A methionine that directly follows a glutamate on a helix is the most distinctive feature of this site: a flexible, greasy side chain beside a negative charge. The target is a bacterial DNA-binding protein, possibly a single domain of a longer chain, and the binder is a nanobody. The structures and the binding outcomes here were all computed; plausible as they may be, they are predictions and not measurements.

Target sequence: MVDKLIKRKEAAEMLGISLDTLDHARMEGLITYVQYVENGCVYFTEVGLQEYIARSTHRARPKDNNPTFRKKRTARSEIRHR
Starting binder sequence: QVQLVESGGGVVQPGRSLRLSCAASGSISNIKAMGWYRQAPGKQRELVASIFLLFDSTNYADSVKGRFTISRDNSKNTMYLQMNSLKPEDTAVYYCYAYHVDKDDDGRELKYNYWGQGTQVTVSS

Here is the predicted structure of the unmutated complex.
């Protein structure tokens, strides 16, 4: 059975990311895609989207509901600015 | 800031059913997908079932297709895994997960997986 193909825009919406983020993930080999013709349309599968979630997500955030540690959350964001 | 609590595990005989629950709390509006993984002793964690919230699109491991059903109750922020026709090879710790996307101050997408603590399912004679 061939997996149902998901258009690029729909895949980005399902993953909660921008098209630019999705394109970069595809180019970096972080997400499985289907392309029948070189430089042609790109499609995705639900299995591929799930693999992306499993591979590209970060660890669960620490418990940071404590107001005194809200700045630690900002510091974690700054780590990604390298 | 998502907390996930699994329940419903136990010891059952082959051929019987169990229903696992995963209650989500906290910042749940940014969850984009949820699902279940399982891990048997000495094995790698494997995907069992998932659901993408946008279209309620479901996916199942081949070994559980036709026996397991994932569903959601939006009014309770709870996800379920109905496990029918259980087999000894289904024995594992089952983990609920939630895929969450947020943005930092620069608009960059921060992608997280949150995990429950796990619930044991044992299928044996």
């Amino acid at each position: 059975m061939v997996d149902k193909l998901i258009k690029r825009k729909e895949a980005a919406e399902m993953l909660g990311i921008s098209l630019d983020t999705l394109d970069h993930a595809r180019m970096e080999g972080l997400i499985t895609y289907v392309q029948y013709v070189e430089n042609g349309c790109v499609y995705f599968t639900e299995v591929g989207l799930q693999e992306y979630i499993a591979r590209s997500t970060h660890r669960a955030r620490p418990k940071d509901n404590n107001p005194t540690f809200r700045k630690k959350r900002t510091a974690r964001s700054e780590i990604r600015h390298r | 800031q998502v907390q996930l609590v699994e329940s419903g595990g136990g010891v059952v005989q082959p051929g019987r059913s169990l229903r696992l629950s995963c209650a989500a709390s906290g910042s749940i509006s940014n969850i984009k997908a949820m699902g279940w993984y399982r891990q048997a002793p000495g094995k790698q964690r494997e995907l069992v079932a998932s659901i993408f919230l946008l279209f309620d699109s479901t996916n199942y491991a081949d070994s559980v297709k036709g026996r397991f059903t994932i569903s959601r109750d939006n009014s309770k922020n709870t996800m379920y895994l109905q496990m029918n026709s259980l087999k000894p090879e289904d024995t594992a710790v089952y983990y609920c997960y939630a895929y969450h996307v947020d943005k930092d101050d620069d608009g960059r997408e921060l992608k997280y997986n949150y995990w429950g603590q796990g619930t044991q399912v044992t299928v044996s004679s």

Numbering runs straight along each chain as shown, not by an antibody scheme. The methionine is target Met14, with Glu13 before it and Glu10 one turn back. In the starting design, Phe52, Leu54 and Phe55 of the binder's CDR2 lay against Met14. The long CDR3 reached Leu15, Ile17 and Thr21 on one side and Ile53 to Ala60 on the other, where the target also carries Arg55, Arg59 and Arg61.

The first mutant combined F55Y in CDR2 with Y99W and E109D in CDR3. Phe55 had rested on target Met14. Tyr99 had hydrogen-bonded to the backbone of Leu15 and packed against Leu15, Ile53 and Thr57. Glu109 had packed on Ile17 and Thr21, with hydrogen bonds to Thr21 and the Ser18 backbone. Introducing the three substitutions into the binder was predicted to raise its affinity for the target, and this mutant became the template. Tyr55 now touched Glu10 as well as Met14, and Trp99 kept its backbone hydrogen bond while covering Tyr52, Ile53 and Ser56. Asp109 kept its earlier hydrogen bonds and added one to the Ser18 side chain. The broader aromatic surface of tryptophan may have helped, but the pose shifted and the three changes cannot be separated.

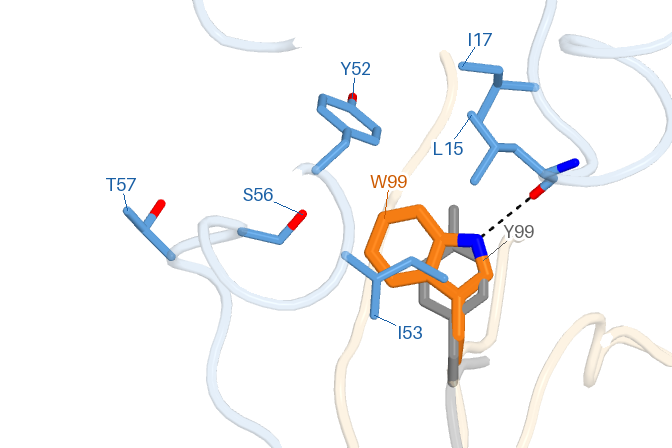
Close-up of Y99W, with the old side chain in gray, the new one in orange and target residues Leu15, Ile17, Tyr52, Ile53, Ser56 and Thr57 in blue. In every panel, a dashed line is a polar contact in that particular model; the text goes by what most predictions agree on, which may be fewer bonds.

The second mutant carried Y55F, W99Y and Y112E. The first two restored the starting residues, removing the Tyr55 and Trp99 contacts just described; Tyr112, in CDR3, had no steady contact with the target. The computed verdict was destabilizing for binding, so the template stayed as it was. Phe55 still met Glu10 and Met14, Tyr99 still bonded to the Leu15 backbone and packed on Leu15 and Ile53, and Glu112 touched nothing steadily. The smaller ring at 99 may have covered less of the target, though the pose moved again and the cause is not isolated.

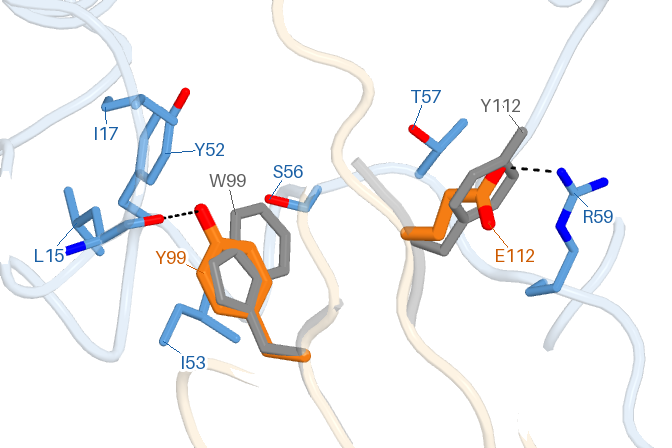
Close-up of W99Y and Y112E beside target residues Leu15, Ile17, Tyr52, Ile53, Ser56, Thr57 and Arg59.

Next came S50V in CDR2 with Y97G and K111H in CDR3. Binder Ser50 had packed on target Gln50 and hydrogen-bonded to it, and Tyr97 had hydrogen-bonded to the same glutamine. Lys111 had packed on Ile17 and Thr21 and hydrogen-bonded to Tyr52. After S50V, Y97G and K111H, the binder likely bound far more loosely, and the template was kept. Val50 still packed on Gln50 but formed no hydrogen bond, Gly97 made no steady contact, and His111 kept only the bond to Tyr52. A likely reason is the loss of side-chain contact at all three positions, since valine cannot hydrogen-bond through its side chain and glycine has none.

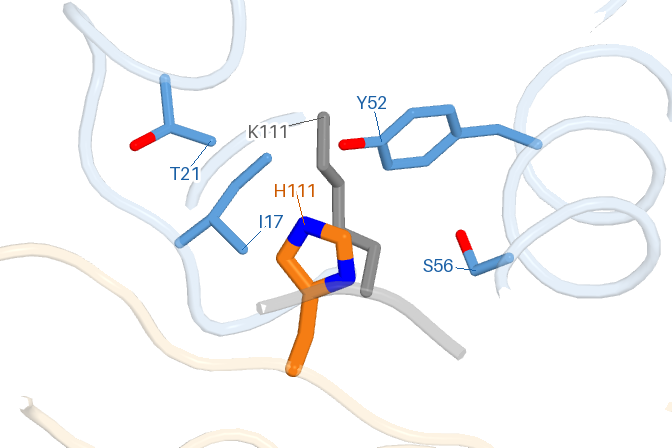
Close-up of K111H beside target residues Ile17, Thr21, Tyr52 and Ser56.

The following mutant put Y97M, L110V and K111M into CDR3. Tyr97 and Lys111 had the contacts given above, while Leu110 had no steady contact. For this mutant, binding was expected to be stronger than the template's, and it took over as the template. Met97 packed on Ile53, Met111 kept Ile17 and Thr21 without the bond to Tyr52, and Val110 still touched nothing steadily. Nearby, framework Tyr37 gained Ala54 and Trp99 gained His58. Two flexible, nonpolar methionines probably suited the isoleucines they faced better than polar groups did, but the changes were made together.

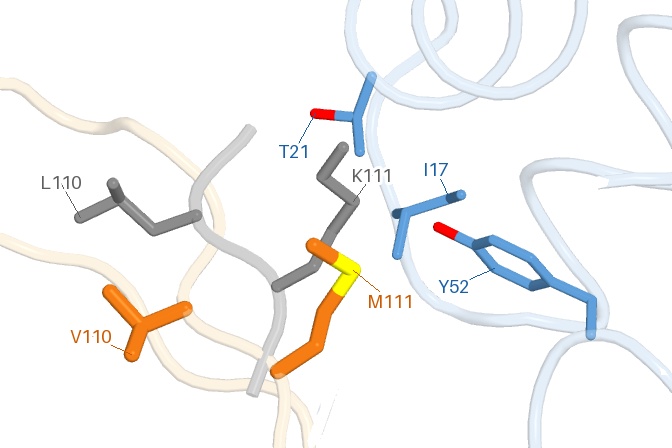
Close-up of K111M and L110V beside target residues Ile17, Thr21 and Tyr52.

K32D in CDR1 was then joined by S50R and L54F in CDR2. Lys32 had packed on Leu15 and Gly16, Ser50 had packed on and hydrogen-bonded to Gln50, and Leu54 had packed on Glu13 and Met14. Binding after these substitutions was computed to be far weaker, leaving the template in place. The modelling settled on no reliable arrangement, so no new contacts can be read. Arginine and phenylalanine are both larger than the residues they replaced and may have been hard to fit, but that is a guess.

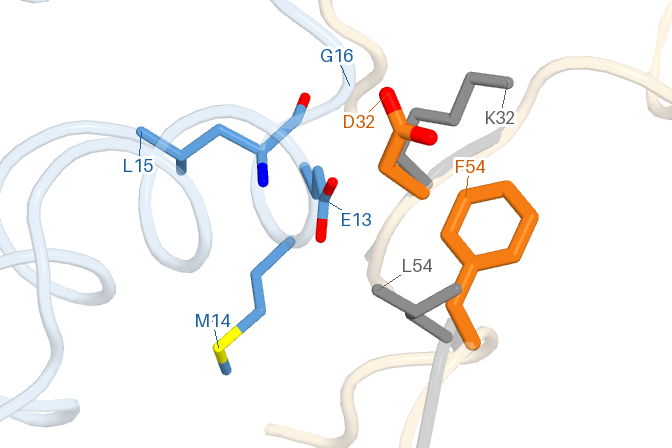
Close-up of K32D and L54F beside target residues Glu13, Met14, Leu15 and Gly16.

Another mutant had A33W in CDR1 with D109L and M111W in CDR3. Ala33 had only grazed Ile53. Asp109 had packed on Ile17 and Thr21 and hydrogen-bonded to the Ser18 backbone and the side chains of Ser18 and Thr21, and Met111 had packed on Ile17 and Thr21. Introducing A33W, D109L and M111W into the binder was predicted to lower its affinity for the target by a large margin, and the template did not change. Again no trustworthy pose emerged. Leucine cannot replace the hydrogen bonds of aspartate, which may be part of the reason, alongside the bulk of two added tryptophans.

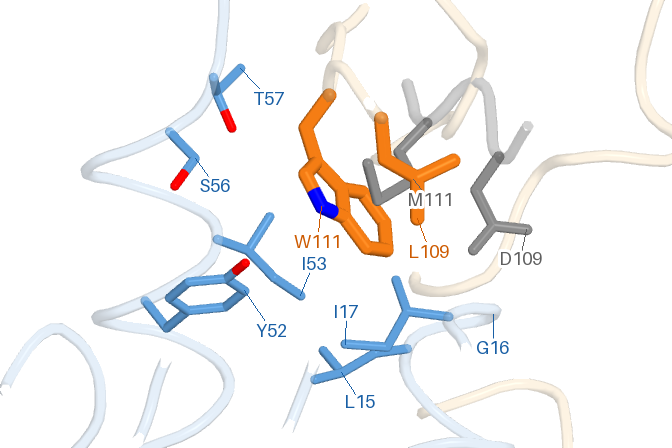
Close-up of M111W and D109L beside target residues Leu15, Gly16, Ile17, Tyr52, Ile53, Ser56 and Thr57.

S50A, D106Y and N113H were tested together. Ser50 had its packing and hydrogen bond with Gln50, Asp106 in CDR3 had no steady contact, and Asn113 had hydrogen-bonded to the backbone of Ile53 and Arg55. The predicted verdict was destabilizing for binding, and the template was retained. Ala50 packed on Gln50 without a hydrogen bond, and Tyr106 reached nothing steadily. His113 kept the Ile53 backbone bond, lost the one to Arg55, and packed on Ile53 and Ser56. The pose shifted, and Leu47 and Met97 let go of Gln50 and Ile53. Fewer polar links at 50 and 113 may have contributed.

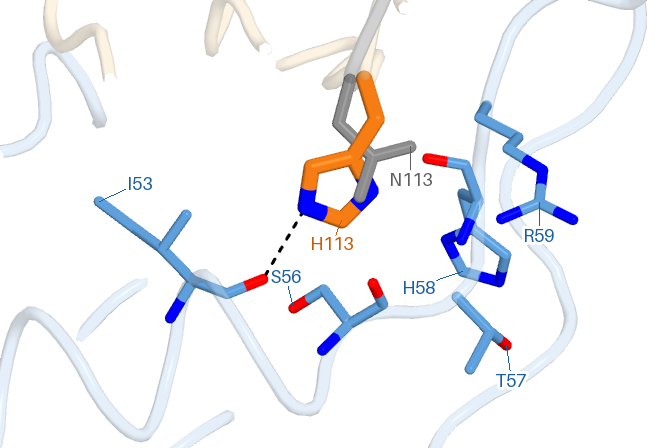
Close-up of N113H beside target residues Ile53, Ser56, Thr57, His58 and Arg59.

S50T, S57Y and N113F followed. Ser50 and Asn113 had the contacts just described, and Ser57 in CDR2 had hydrogen-bonded to Glu46. After S50T, S57Y and N113F, the binder likely bound far more loosely, so the template held. Thr50 only packed on Gln50. Tyr57 packed on Ile6, Met14 and Glu46 and hydrogen-bonded to Glu10, while Phe113 packed on Ser56, Thr57 and Ala60. In the shifted pose, Tyr37 lost Ala54, Met97 lost Ile53 and Trp99 lost His58. Phenylalanine's side chain cannot form the backbone hydrogen bonds of asparagine, a loss the added packing may not have repaid.

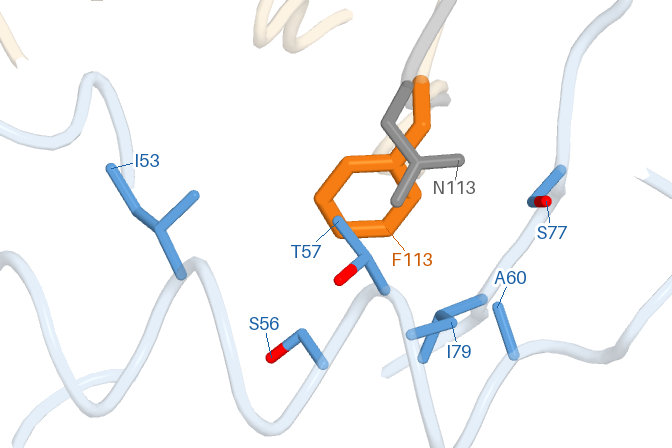
Close-up of N113F beside target residues Ile53, Ser56, Thr57, Ala60, Ser77 and Ile79.

Y112E was next made alone. Tyr112 had made only slight contact with His58 and Ala60. For the Y112E mutant, binding was expected to be stronger than the template's, and it became the new template. Glu112 packed on Ala60, with no other contact change. The negative charge may suit a stretch that holds Arg59 and Arg61, although no salt bridge was modelled. The same substitution had been part of the second mutant, so that earlier weakening need not be blamed on it.

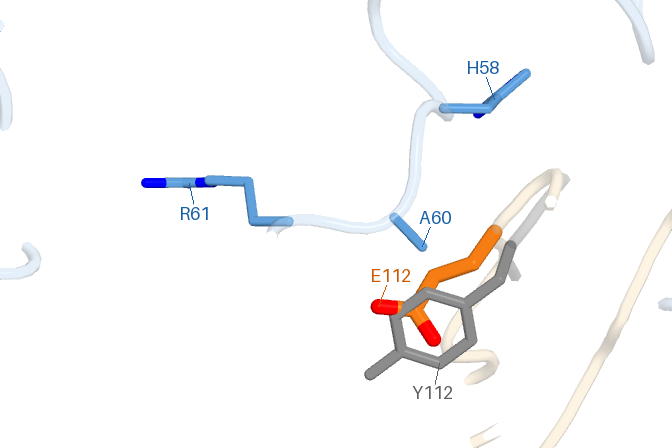
Close-up of Y112E beside target residues His58, Ala60 and Arg61.

W99Y, M111K and E112V were then combined in CDR3. Trp99 had hydrogen-bonded to the Leu15 backbone and packed on Tyr52, Ile53 and His58; Met111 had packed on Ile17 and Thr21, and Glu112 on Ala60. Binding after the three substitutions was predicted to be far weaker, and the template remained. Tyr99 kept the backbone bond but packed only on Leu15 and Ile53. Lys111 turned to the backbone of Tyr52 and Arg55 and packed on Ile53, leaving Ile17 and Thr21, and Val112 held nothing steadily. The loss of nonpolar cover at 111 and of negative charge at 112 may both have mattered.

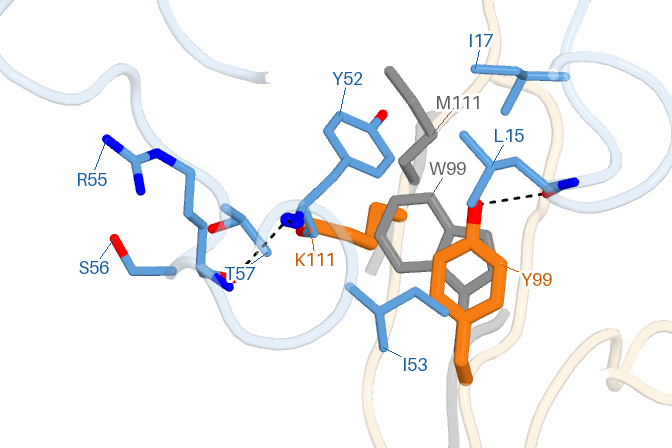
Close-up of W99Y and M111K beside target residues Leu15, Ile17, Tyr52, Ile53, Arg55, Ser56 and Thr57.

A related mutant paired W99Y and E112V with M97Y. Met97 had packed on Ile53, and the other two positions had the contacts above. Introducing M97Y, W99Y and E112V into the binder was predicted to lower its affinity for the target greatly, and the template stood. Tyr97 hydrogen-bonded to Gln50 in place of packing on Ile53, Tyr99 again met only Leu15 and Ile53, and Val112 scarcely met Ala60. Smaller aromatic cover at 99 is a plausible factor, but W99Y and E112V had again come together, so neither can be singled out.

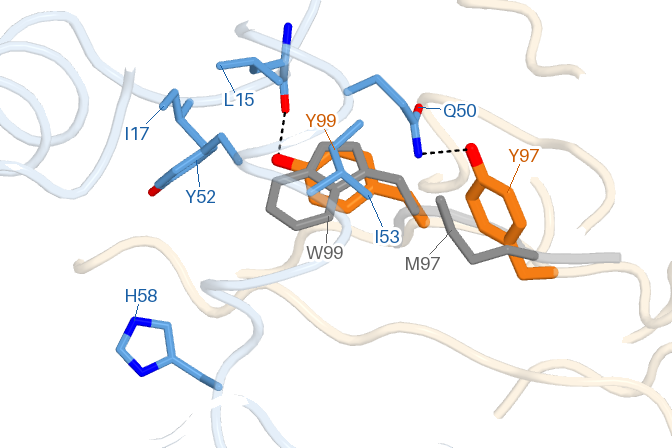
Close-up of W99Y and M97Y beside target residues Leu15, Ile17, Gln50, Tyr52, Ile53 and His58.

S50K was tested by itself. In this template, Ser50 had made only light contact with Gln50. The computed verdict was strongly destabilizing for binding, and the template was unchanged. Lys50 packed on Gln50, so the contacts do not explain the loss. A long, charged side chain may simply fit poorly where a small one had been.

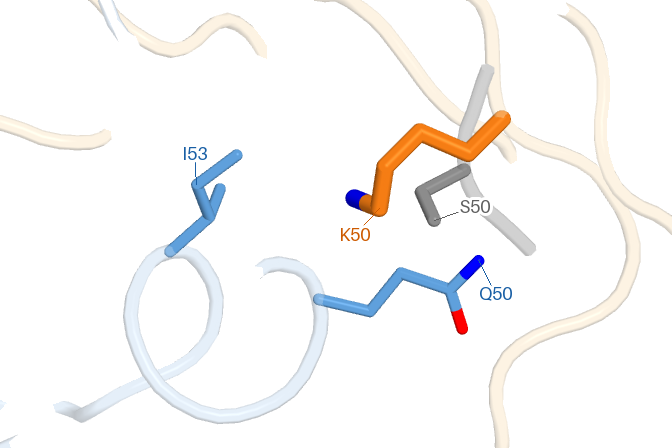
Close-up of S50K beside target residues Gln50 and Ile53.

F52L and L54S in CDR2 were joined by Y114K in CDR3. Phe52 had packed on Met14, Leu49, Gln50 and Ile53, Leu54 on Glu13, and Tyr114 on Ala60. After F52L, L54S and Y114K, the binder likely bound far more loosely, and the template carried on. Leu52 kept only Met14, Ser54 hydrogen-bonded to the Glu13 backbone, and Lys114 had no steady contact. The smaller, nonaromatic leucine probably covered less of the target at 52, though its share of the loss is unknown.

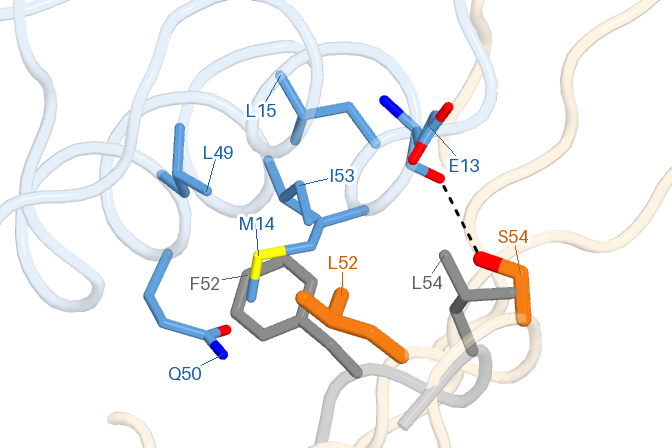
Close-up of F52L and L54S beside target residues Glu13, Met14, Leu15, Leu49, Gln50 and Ile53.

A33S, L54N and W99M came next. Ala33 had lightly touched Ile53, Leu54 had packed on Glu13, and Trp99 had its Leu15 backbone bond and its packing on Tyr52, Ile53 and His58. For this mutant, binding was expected to be far weaker than the template's, which was kept. Ser33 touched Ile53 as lightly as before, Asn54 lost steady contact, and Met99 packed on Leu15 and Ile53 without the hydrogen bond. Methionine's side chain cannot donate that bond and has no aromatic ring, a likely part of the cost.

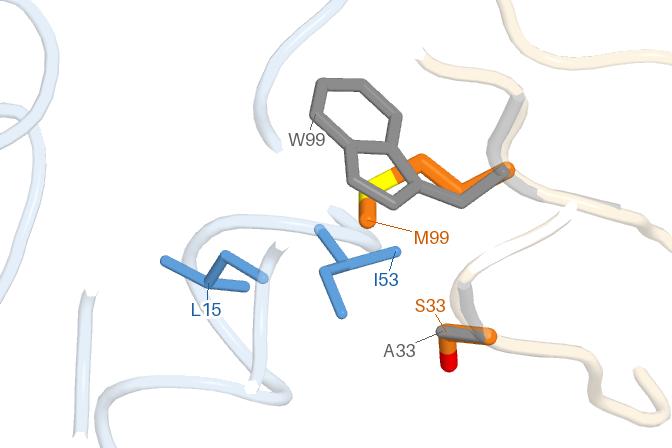
Close-up of W99M and A33S beside target residues Leu15 and Ile53.

Y114L was a single substitution at the residue that had packed on Ala60. Binding after Y114L was predicted to be weaker, and the template was not replaced. Leu114 had no steady contact, while Leu54 gained Met14. The loss of tyrosine's larger aromatic side chain is the likeliest reason.

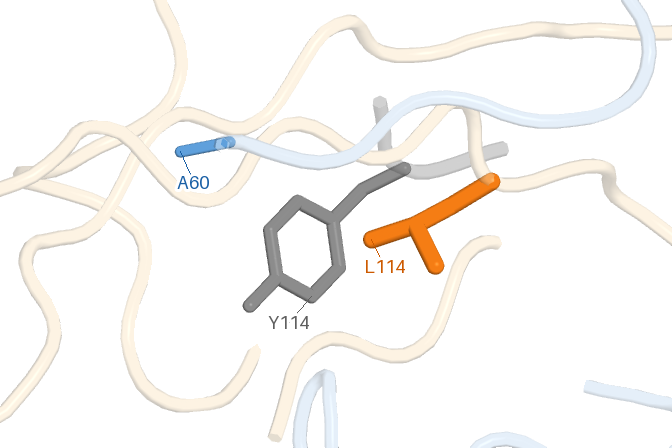
Close-up of Y114L beside target residue Ala60.

F52L was also combined with L54H and Y114R. The three original residues had the contacts already given: Phe52 across Met14, Leu49, Gln50 and Ile53, Leu54 on Glu13, and Tyr114 on Ala60. Introducing F52L, L54H and Y114R into the binder was predicted to lower its affinity for the target by a wide margin, so the template survived. Leu52 lost Met14 but kept its other three contacts, His54 packed on Glu13 and Met14, and Arg114 held nothing steadily. With the pose shifted, Trp99 lost its bond to the Leu15 backbone. Added positive charge at 114, near the target's arginines, may have been unfavorable.

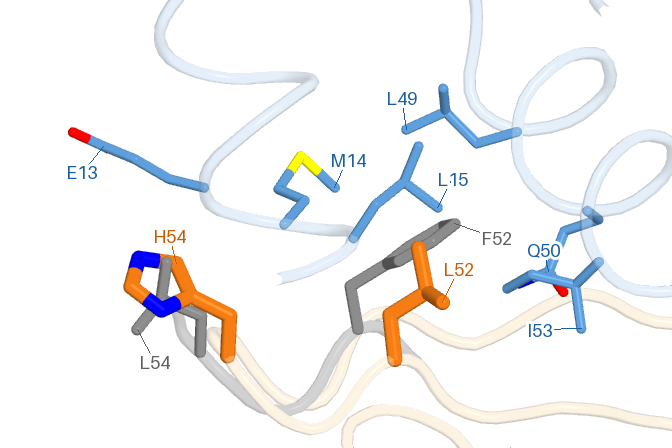
Close-up of F52L and L54H beside target residues Glu13, Met14, Leu15, Leu49, Gln50 and Ile53.

The best design overall was therefore the Y112E mutant, which carries F55Y, Y97M, Y99W, E109D, L110V, K111M and Y112E relative to the start. It was predicted to bind far better than the starting design.

Final binder sequence: QVQLVESGGGVVQPGRSLRLSCAASGSISNIKAMGWYRQAPGKQRELVASIFLLYDSTNYADSVKGRFTISRDNSKNTMYLQMNSLKPEDTAVYYCMAWHVDKDDDGRDVMENYWGQGTQVTVSS

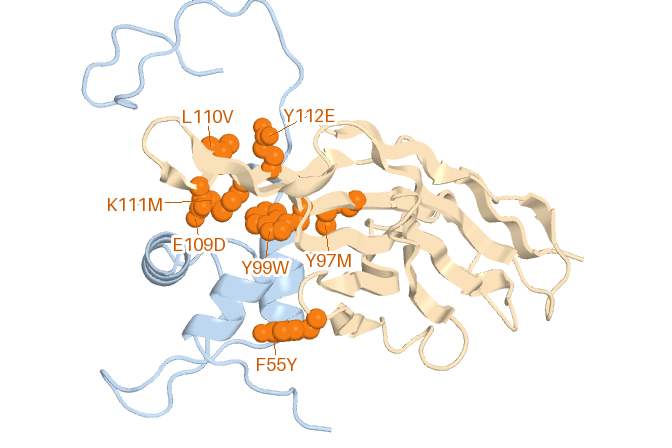
The whole final complex, with the target in pale blue, the binder in pale orange and the side chains that differ from the start as orange spheres.

For this target, the predictions favor a binder that lays aromatic and nonpolar side chains over Met14, Ile17 and Ile53 and keeps a few well-placed polar groups. Position 99 appears to want tryptophan: it arrived in a stronger mutant, and every set that replaced it with tyrosine or methionine was weaker, though never in isolation. Methionine looks suitable at 97 and 111, with the same caution, and Phe52 and Leu54 are best left alone, since every set that changed them lost heavily.

Among polar positions, Asp109 serves Ser18 and Thr21, and Asn113 serves the backbone of Ile53 and Arg55; the sets that replaced either one were weaker. The clearest lessons come from single substitutions: glutamate at 112 helped, leucine in place of Tyr114 hurt, and lysine at 50 hurt badly. Position 50 is best kept as serine, as valine, arginine, alanine and threonine there also appeared only in weaker sets. The predictions advise against adding bulk or charge at 50, giving up the aromatic side chain at 114, and trading the acid at 112 for a nonpolar residue near the target's arginines, though that last trade was never tested alone.